# Nanobody variants against YjbR

The target is the YjbR protein from Pseudonocardiaceae.

Target sequence: MSPPTPHSGSSGQGLEELLEELRRRKWVLHLFGGREAPEIYAAVHRWPTCADVIILRDEHRASAYRVPTFPGTDVFHPRVVTWQYHATPVWTLRAVLTLAEPGTPGAPLQALRPQPDCRIPAELRRDVTIRPTGTPTEGDDGGGPPACA

Starting nanobody, numbered sequentially along its chain: EVQLVESGGGLVQPGGSLTLSCAASGFLQRLAIRAWYRQAPGKKRELVAGINFFGGTKYMDSVKGRFTISRDNAKNSVYLQMNSLRAEDTAVYYCATLYTWGTDVKPDEELYSLWGQGTLVTVSS

A model of the two together, with the target as the first chain:
Amino acid sequence: MSPPTPHSGSSGQGLEELLEELRRRKWVLHLFGGREAPEIYAAVHRWPTCADVIILRDEHRASAYRVPTFPGTDVFHPRVVTWQYHATPVWTLRAVLTLAEPGTPGAPLQALRPQPDCRIPAELRRDVTIRPTGTPTEGDDGGGPPACA
Amino acid sequence: EVQLVESGGGLVQPGGSLTLSCAASGFLQRLAIRAWYRQAPGKKRELVAGINFFGGTKYMDSVKGRFTISRDNAKNSVYLQMNSLRAEDTAVYYCATLYTWGTDVKPDEELYSLWGQGTLVTVSS
Repeated sequence: MSPPTPHSGSSGQGLEELLEELRRRKWVLHLFGGREAPEIYAAVHRWPTCADVIILRDEHRASAYRVPTFPGTDVFHPRVVTWQYHATPVWTLRAVLTLAEPGTPGAPLQALRPQPDCRIPAELRRDVTIRPTGTPTEGDDGGGPPACA
Repeated sequence: EVQLVESGGGLVQPGGSLTLSCAASGFLQRLAIRAWYRQAPGKKRELVAGINFFGGTKYMDSVKGRFTISRDNAKNSVYLQMNSLRAEDTAVYYCATLYTWGTDVKPDEELYSLWGQGTLVTVSS
């Protein structure tokens, strides 16, 4: 799925409204690169057998993907994804927020090699700040600080 | 590295006006709550005004109607327009950033993780 041509949907939701929709859907915010100077803004929504992830790197670059989850899965270093999308923040947010729920008609079923932008470099993960907006779902108890990985 | 750089402080007479600005670097500042705090001699640092990433604002009661916070996402900057200044507005003013999902501008200074060095505002005859 390629990004649409810029300017064709001038009345669409802006970045701020799309980020608020992530919050309303209880996506969990992860800030990488340190509390005072985070470099990467990421968010995760967990389903029973997979997770949806969006990574915002700068004003031009964002990535989103769906990663199957098993015990020990690192959602920020996926080995396989069933869907991925790479564009500007606004278009990437729109894509992931319209992705069909797992197990419903239209949900992606492919096995894809993740693009390099589907991972967070290890050096940036040394300082993670997590900002949940509600109670995380059951089954995410990695044993450390409140991380939703 | 992200830095906050305040400017616009100075000496002004009562009833005067001043505009503070806080420039930041980095895309993620657009996604954060940005705020102005102040600290007068002998007092604790207190929230003056804040603005969330939707443009929603919060003001302390004593400045409401006199001060206006705004942001310019293209310049990664936040501004505090201060009108009808009074002697009690004399303080060091600090720019601060809270990285959060929430839209509520919280007054708890310990939640703000990035701070500028401050700019002095003196309101004096």

All structures and effects on binding described here come from computation, not experiment.

## CDR3 and its neighbours

Q: The binder's Ser113 rests against target Arg35 and hydrogen-bonds to its backbone. What does S113R do?

A: Predicted affinity is about the same, so the starting design stays. Arg113 lies against target Arg35 and Glu36, where repulsion from the like-charged Arg35 may offset the added contact.

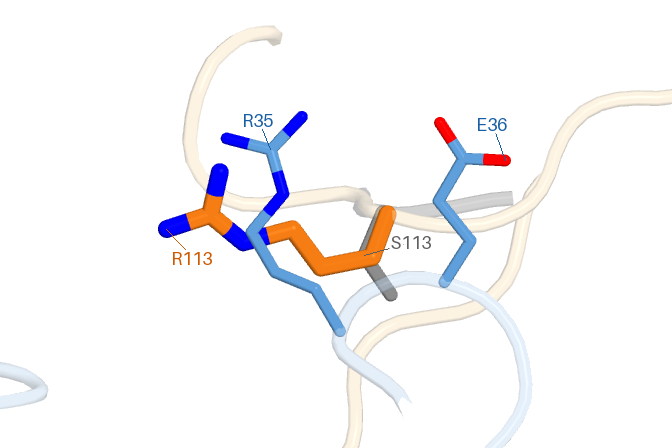
S113R beside target Arg35 and Glu36, with the old side chain gray, the new one orange and target residues blue. These views use one predicted model apiece and draw its polar contacts as dashes; only those that persist from model to model count as bonds in the text.

Q: The binder's Thr100 only grazes target Leu29. How does T100V fare?

A: It comes out behind the start in the prediction, with no reliable bound pose. Valine swaps threonine's hydroxyl for a methyl, so the hydroxyl may matter, though the contacts do not show why.

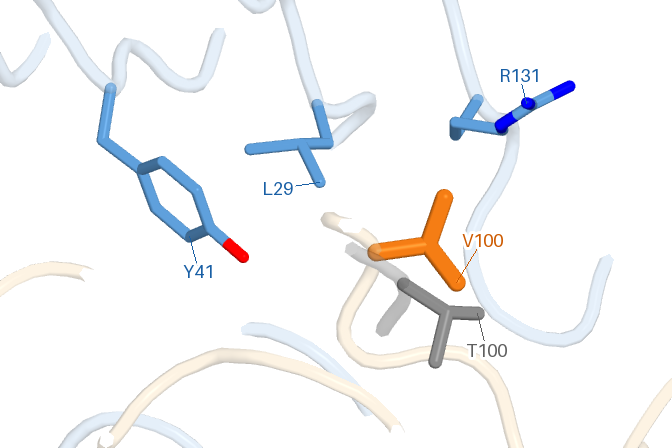
T100V with target Leu29, Tyr41 and Arg131.

Q: In CDR1, binder Leu31 meets target Leu15, Leu19 and Tyr41. In CDR3, Tyr99 meets the target's own Leu31 and Pro38, while Leu111 brushes Arg35. What follows from L31I, Y99F and L111I?

A: Predicted affinity is lower, and the binder's placement is uncertain. Even conservative replacements may disturb a close fit, but none can be singled out.

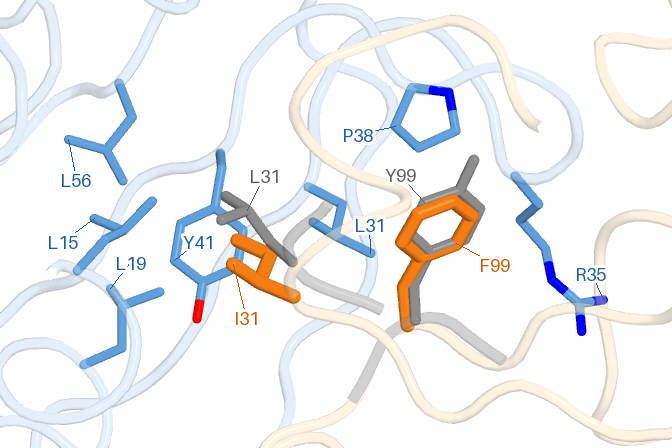
Y99F and L31I with target residues including Leu15, Leu19, Pro38 and Tyr41.

Q: Binder Tyr99 contacts target Leu31 and Pro38, Gly102 skims Arg23, and Leu114 leans on Glu36. What about Y99K, G102E and L114V?

A: This design falls far behind the start in the prediction and has no dependable pose. Lost aromatic packing or a less flexible loop could contribute.

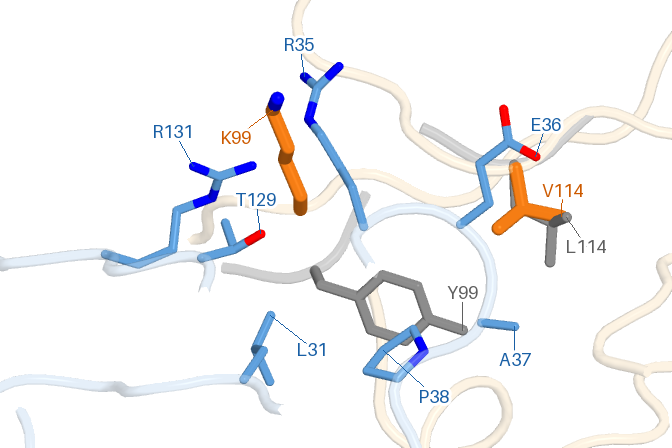
Y99K and L114V laid onto the earlier pose, near target Leu31, Glu36 and Pro38.

Q: Binder Trp101 sits among target Leu19, Leu22, Arg23, Leu29, Tyr41 and Ala43, hydrogen-bonding to the Trp27 backbone. Binder Leu111 and Ser113 adjoin Arg35. How do W101V, L111E and S113Q fare?

A: Predicted affinity is far lower, and no clear pose emerges. Valine probably cannot fill the indole's largely hydrophobic site, although the other replacements may share the blame.

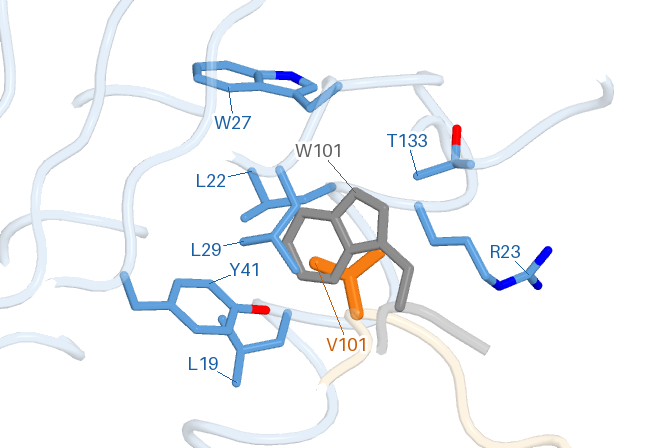
W101V with target residues including Leu19, Leu22, Trp27 and Leu29.

## CDR2 and the target helix

Q: The binder's Phe54 lies along Glu16, Glu17 and Glu20 of the target. What does F54L do?

A: It comes out far ahead in the prediction and becomes the best design so far. Leu54 still meets Glu16 and Glu20, while binder Arg30 gains contact with Leu15 and Phe53 with Glu20. The smaller side chain may let its neighbours settle against the helix.

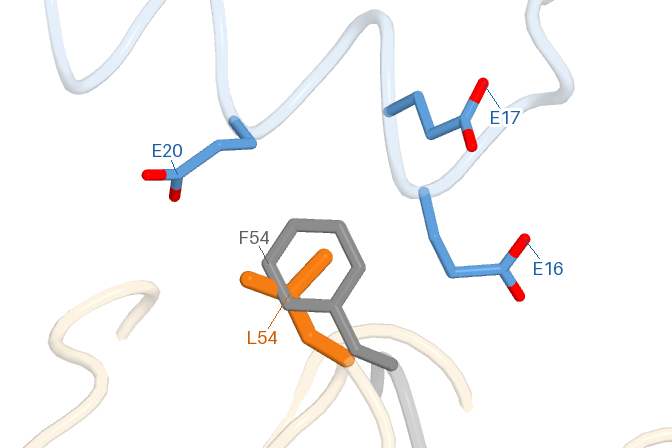
F54L beside target Glu16, Glu17 and Glu20.

## CDR1 and CDR3 contacts

Q: With Leu54 carried forward, binder Phe27 touches target Leu15, Asp58 and Glu59. Binder Leu31 meets Leu15, Leu19 and Tyr41, and the Glu110 backbone hydrogen-bonds to Arg35. What follows from F27E, L31M and E110D?

A: Predicted affinity is far lower than with F54L alone, and the pose is unresolved. One plausible cause is the carboxylate introduced near acidic Asp58 and Glu59.

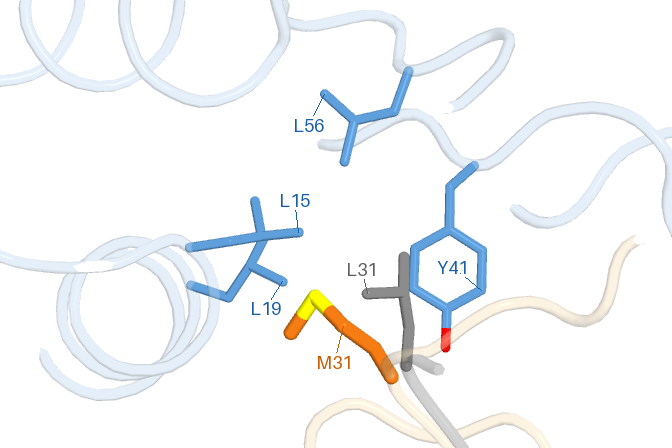
L31M laid onto the earlier pose, with target Leu15, Leu19, Tyr41 and Leu56.

Q: Binder Glu110 bonds to target Arg35 through its backbone. What does E110S do alone?

A: The prediction puts it behind the best design so far. The backbone bond survives and binder Phe27 gains contact with target Pro89, so the contacts do not explain the decline.

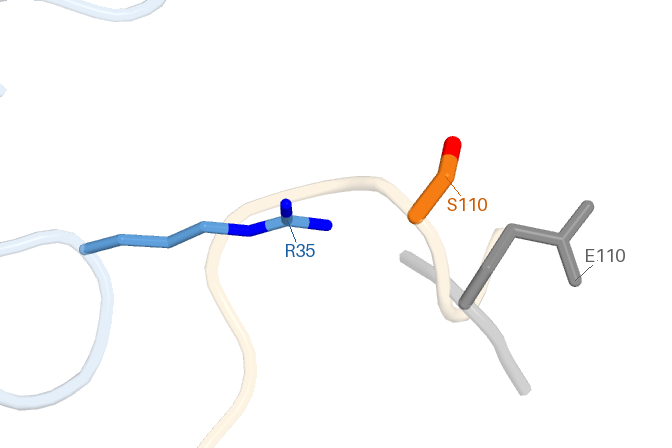
E110S near target Arg35, with the old binder laid onto the new pose.

Q: In CDR1, binder Leu28 covers target Pro38, Glu39, Ile40 and Tyr41. How does L28F fare?

A: Predicted affinity is higher, and L28F joins F54L in the best design so far. Phe28 keeps those contacts and reaches target Leu56 and Arg57, while binder Tyr99 gains a hydrogen bond to the Glu36 backbone. The broad ring probably covers these strands more fully.

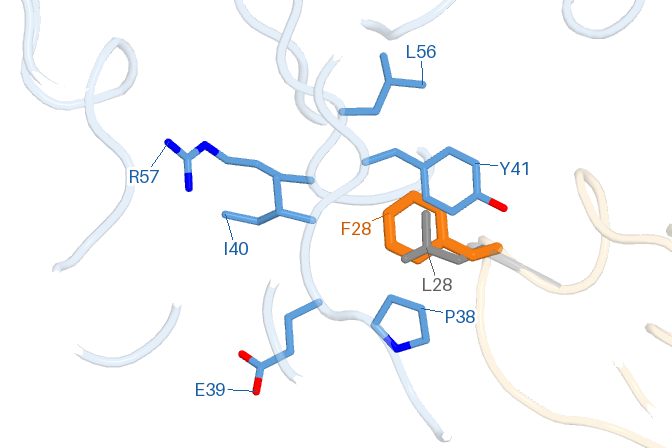
L28F with target Pro38, Glu39, Ile40, Tyr41, Leu56 and Arg57.

Q: Binder Arg30 touches target Leu15 and forms a salt bridge with Glu16. Binder Thr100 grazes Leu29 and Tyr41, and Trp101 nestles among Leu22, Arg23, Trp27, Leu29 and Ala43. What about R30W, T100W and W101F?

A: The design lands far behind in the prediction, without a trustworthy pose. A lost salt bridge, crowding at position 100 and a smaller ring at 101 are all possible causes.

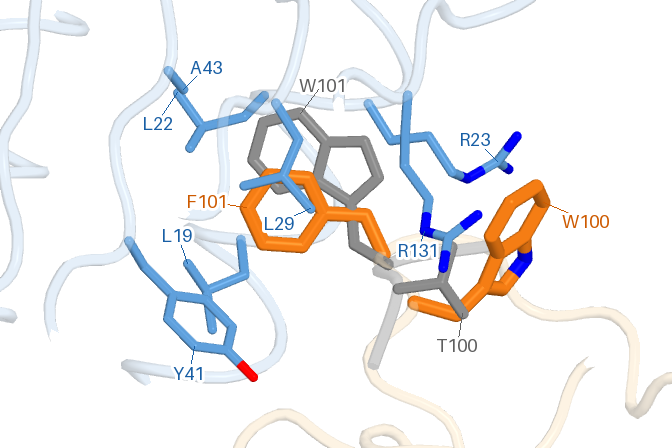
W101F and T100W with target residues including Leu22, Arg23, Leu29 and Tyr41.

## CDR3 and the target's arginines

Q: Binder Ser113 still contacts target Arg35 and bonds to its backbone. What does S113E do?

A: Predicted affinity hardly moves, so serine stays. Glu113 forms salt bridges with target Arg35 and Arg131 but gives up the backbone bond. That loss, and the cost of removing water from charged groups, may cancel the gain.

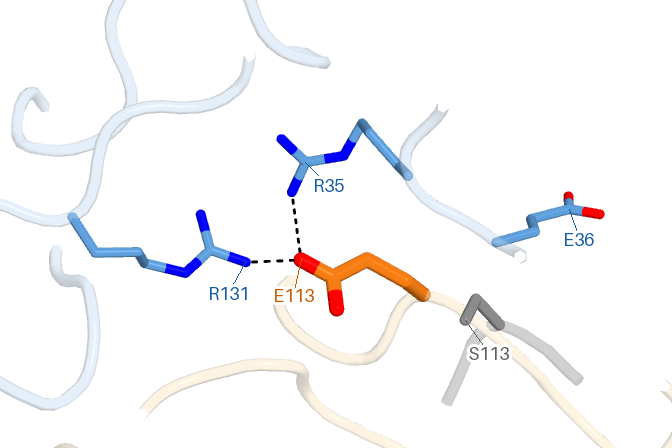
S113E with target Arg35, Glu36 and Arg131.

Q: Binder Gly102 skims target Arg23, Glu110 now only brushes Arg35, and Ser113 bonds to the Arg35 backbone. How do G102D, E110S and S113G fare?

A: They come out about level in the prediction and are not kept. Asp102 and Gly113 make only faint contact, the Ser110 backbone bonds to Arg35, and binder Tyr99 loses its bond to Glu36. Since E110S alone falls behind, its effect seems to depend on context.

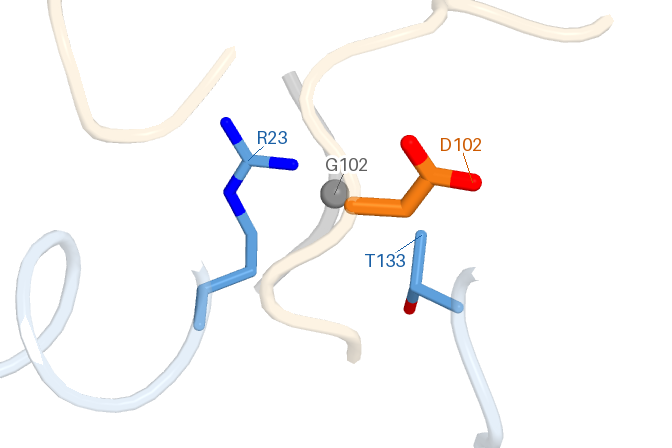
G102D near target Arg23 and Thr133.

Q: Binder Leu98, Gly102 and Tyr112 lightly touch target Arg131, Arg23 and Arg35, respectively. What follows from L98E, G102D and Y112R?

A: This design comes out ahead in the prediction, and all three replacements carry forward. Glu98 forms a salt bridge with Arg131, Asp102 has no lasting contact, and Arg112 only grazes Arg35. The new charge pair is the likeliest explanation, though this design does not isolate it.

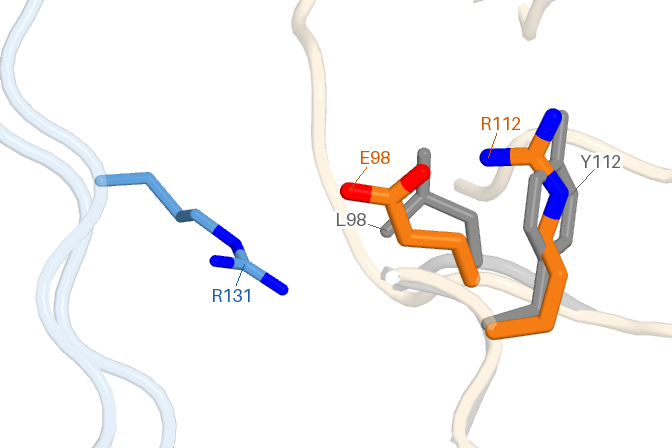
L98E and Y112R with target Arg131.

## Contacts along the target's strands

Q: Binder Trp101 now contacts target Leu22, Arg23, Trp27, Val28, Leu29, Ala43 and Thr133. What does W101K do?

A: Predicted affinity is far lower, and the binder cannot be placed with confidence. This single replacement points to the indole's importance, since a thin, charged lysine is probably a poor match for the broad, mostly nonpolar site.

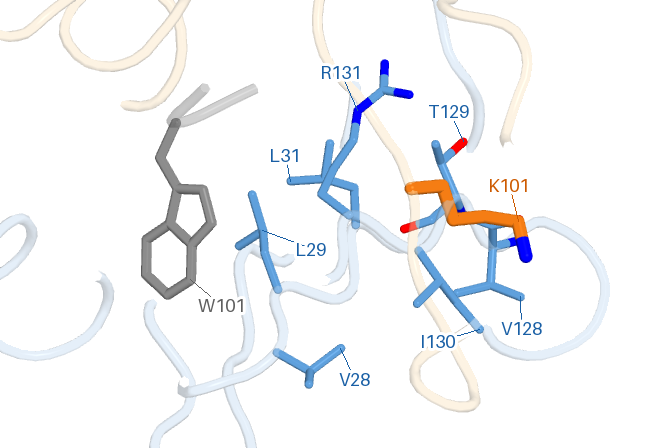
W101K laid onto the earlier pose, near target Val28, Leu29, Leu31 and Arg131.

Q: Binder Phe28 spans target Pro38 to Tyr41 and Leu56, Thr100 rests on Arg131, and Arg112 brushes Arg35. What about F28A, T100I and R112V?

A: The prediction leaves this design far behind. Ala28 reaches only Pro38 and Tyr41, Ile100 skims Ile130 and Thr133, and Val112 makes no stable contact. Binder Arg30 and Leu31 lose Leu15, and Tyr99 loses its Glu36 bond, although Phe27 gains Leu56 and Trp101 gains Pro132. Removing the ring probably contributes, consistent with L28F.

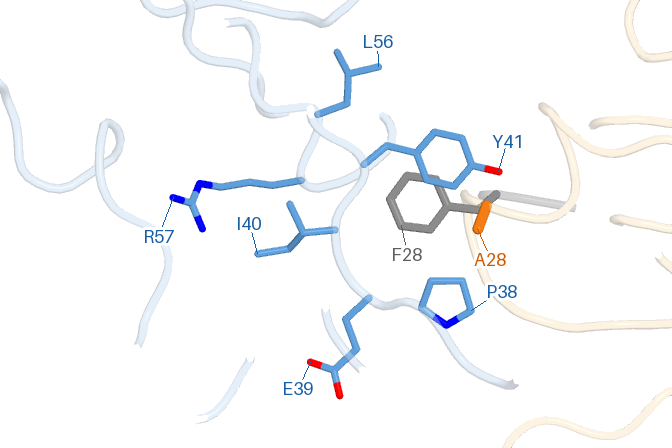
F28A with target residues including Pro38, Ile40, Tyr41 and Leu56.

Q: Binder Glu98 forms a salt bridge with target Arg131. How does E98G fare?

A: Predicted affinity is far lower, so glutamate stays. Gly98 has no lasting contact, binder Tyr99 loses its hydrogen bonds to Glu36 and Arg131, and Thr100 leaves Arg131. The salt bridge seems to position this stretch of CDR3, though glycine's flexibility may also unsettle it.

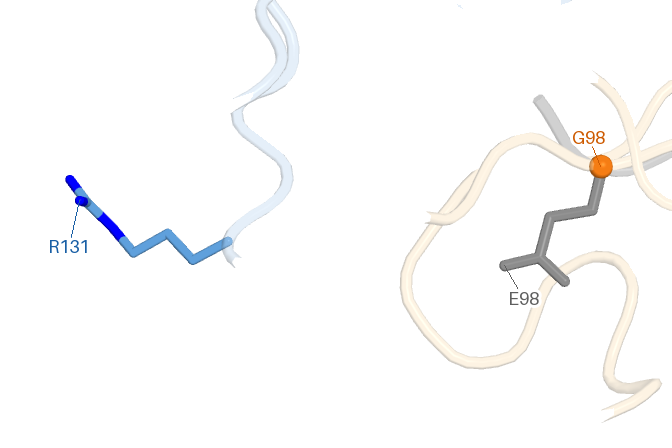
E98G beside target Arg131.

## What YjbR wants from a binder

The best design overall carries L28F, F54L, L98E, G102D and Y112R. Its predicted affinity is far higher than the start's, and its interface is modelled with confidence.

Final sequence: EVQLVESGGGLVQPGGSLTLSCAASGFFQRLAIRAWYRQAPGKKRELVAGINFLGGTKYMDSVKGRFTISRDNAKNSVYLQMNSLRAEDTAVYYCATEYTWDTDVKPDEELRSLWGQGTLVTVSS

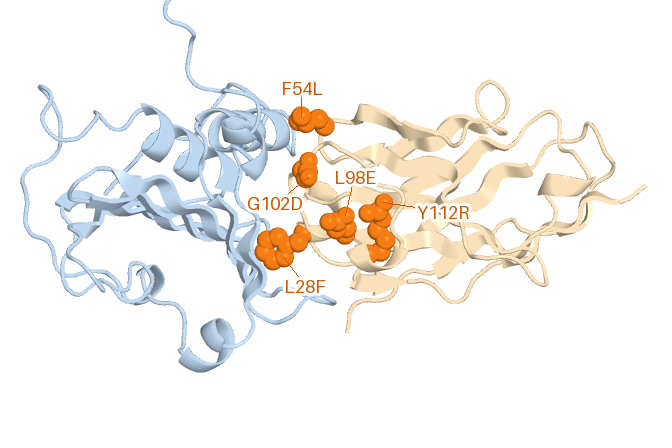
The final complex, with the target pale blue, the binder pale orange and side chains that differ from the start as orange spheres.

The predictions favor large aromatic side chains at two binder positions: tryptophan at 101, among target Leu22, Trp27, Leu29 and Ala43, and phenylalanine at 28, across Pro38 to Tyr41 and Leu56. They also favor glutamate at 98, facing target Arg131, and leucine over phenylalanine at 54, beside Glu16 and Glu20.

Binder Phe27, Arg30, Leu31 and Tyr99 appear worth keeping, though they are replaced only in combinations. Thr100 and Glu110 each do better in the prediction than the single replacement tried there.

The predictions argue against shrinking the aromatic anchors, putting lysine at 101 or stripping the side chain from 98. They also show that a salt bridge need not help, since at position 113 neither charge improves on serine.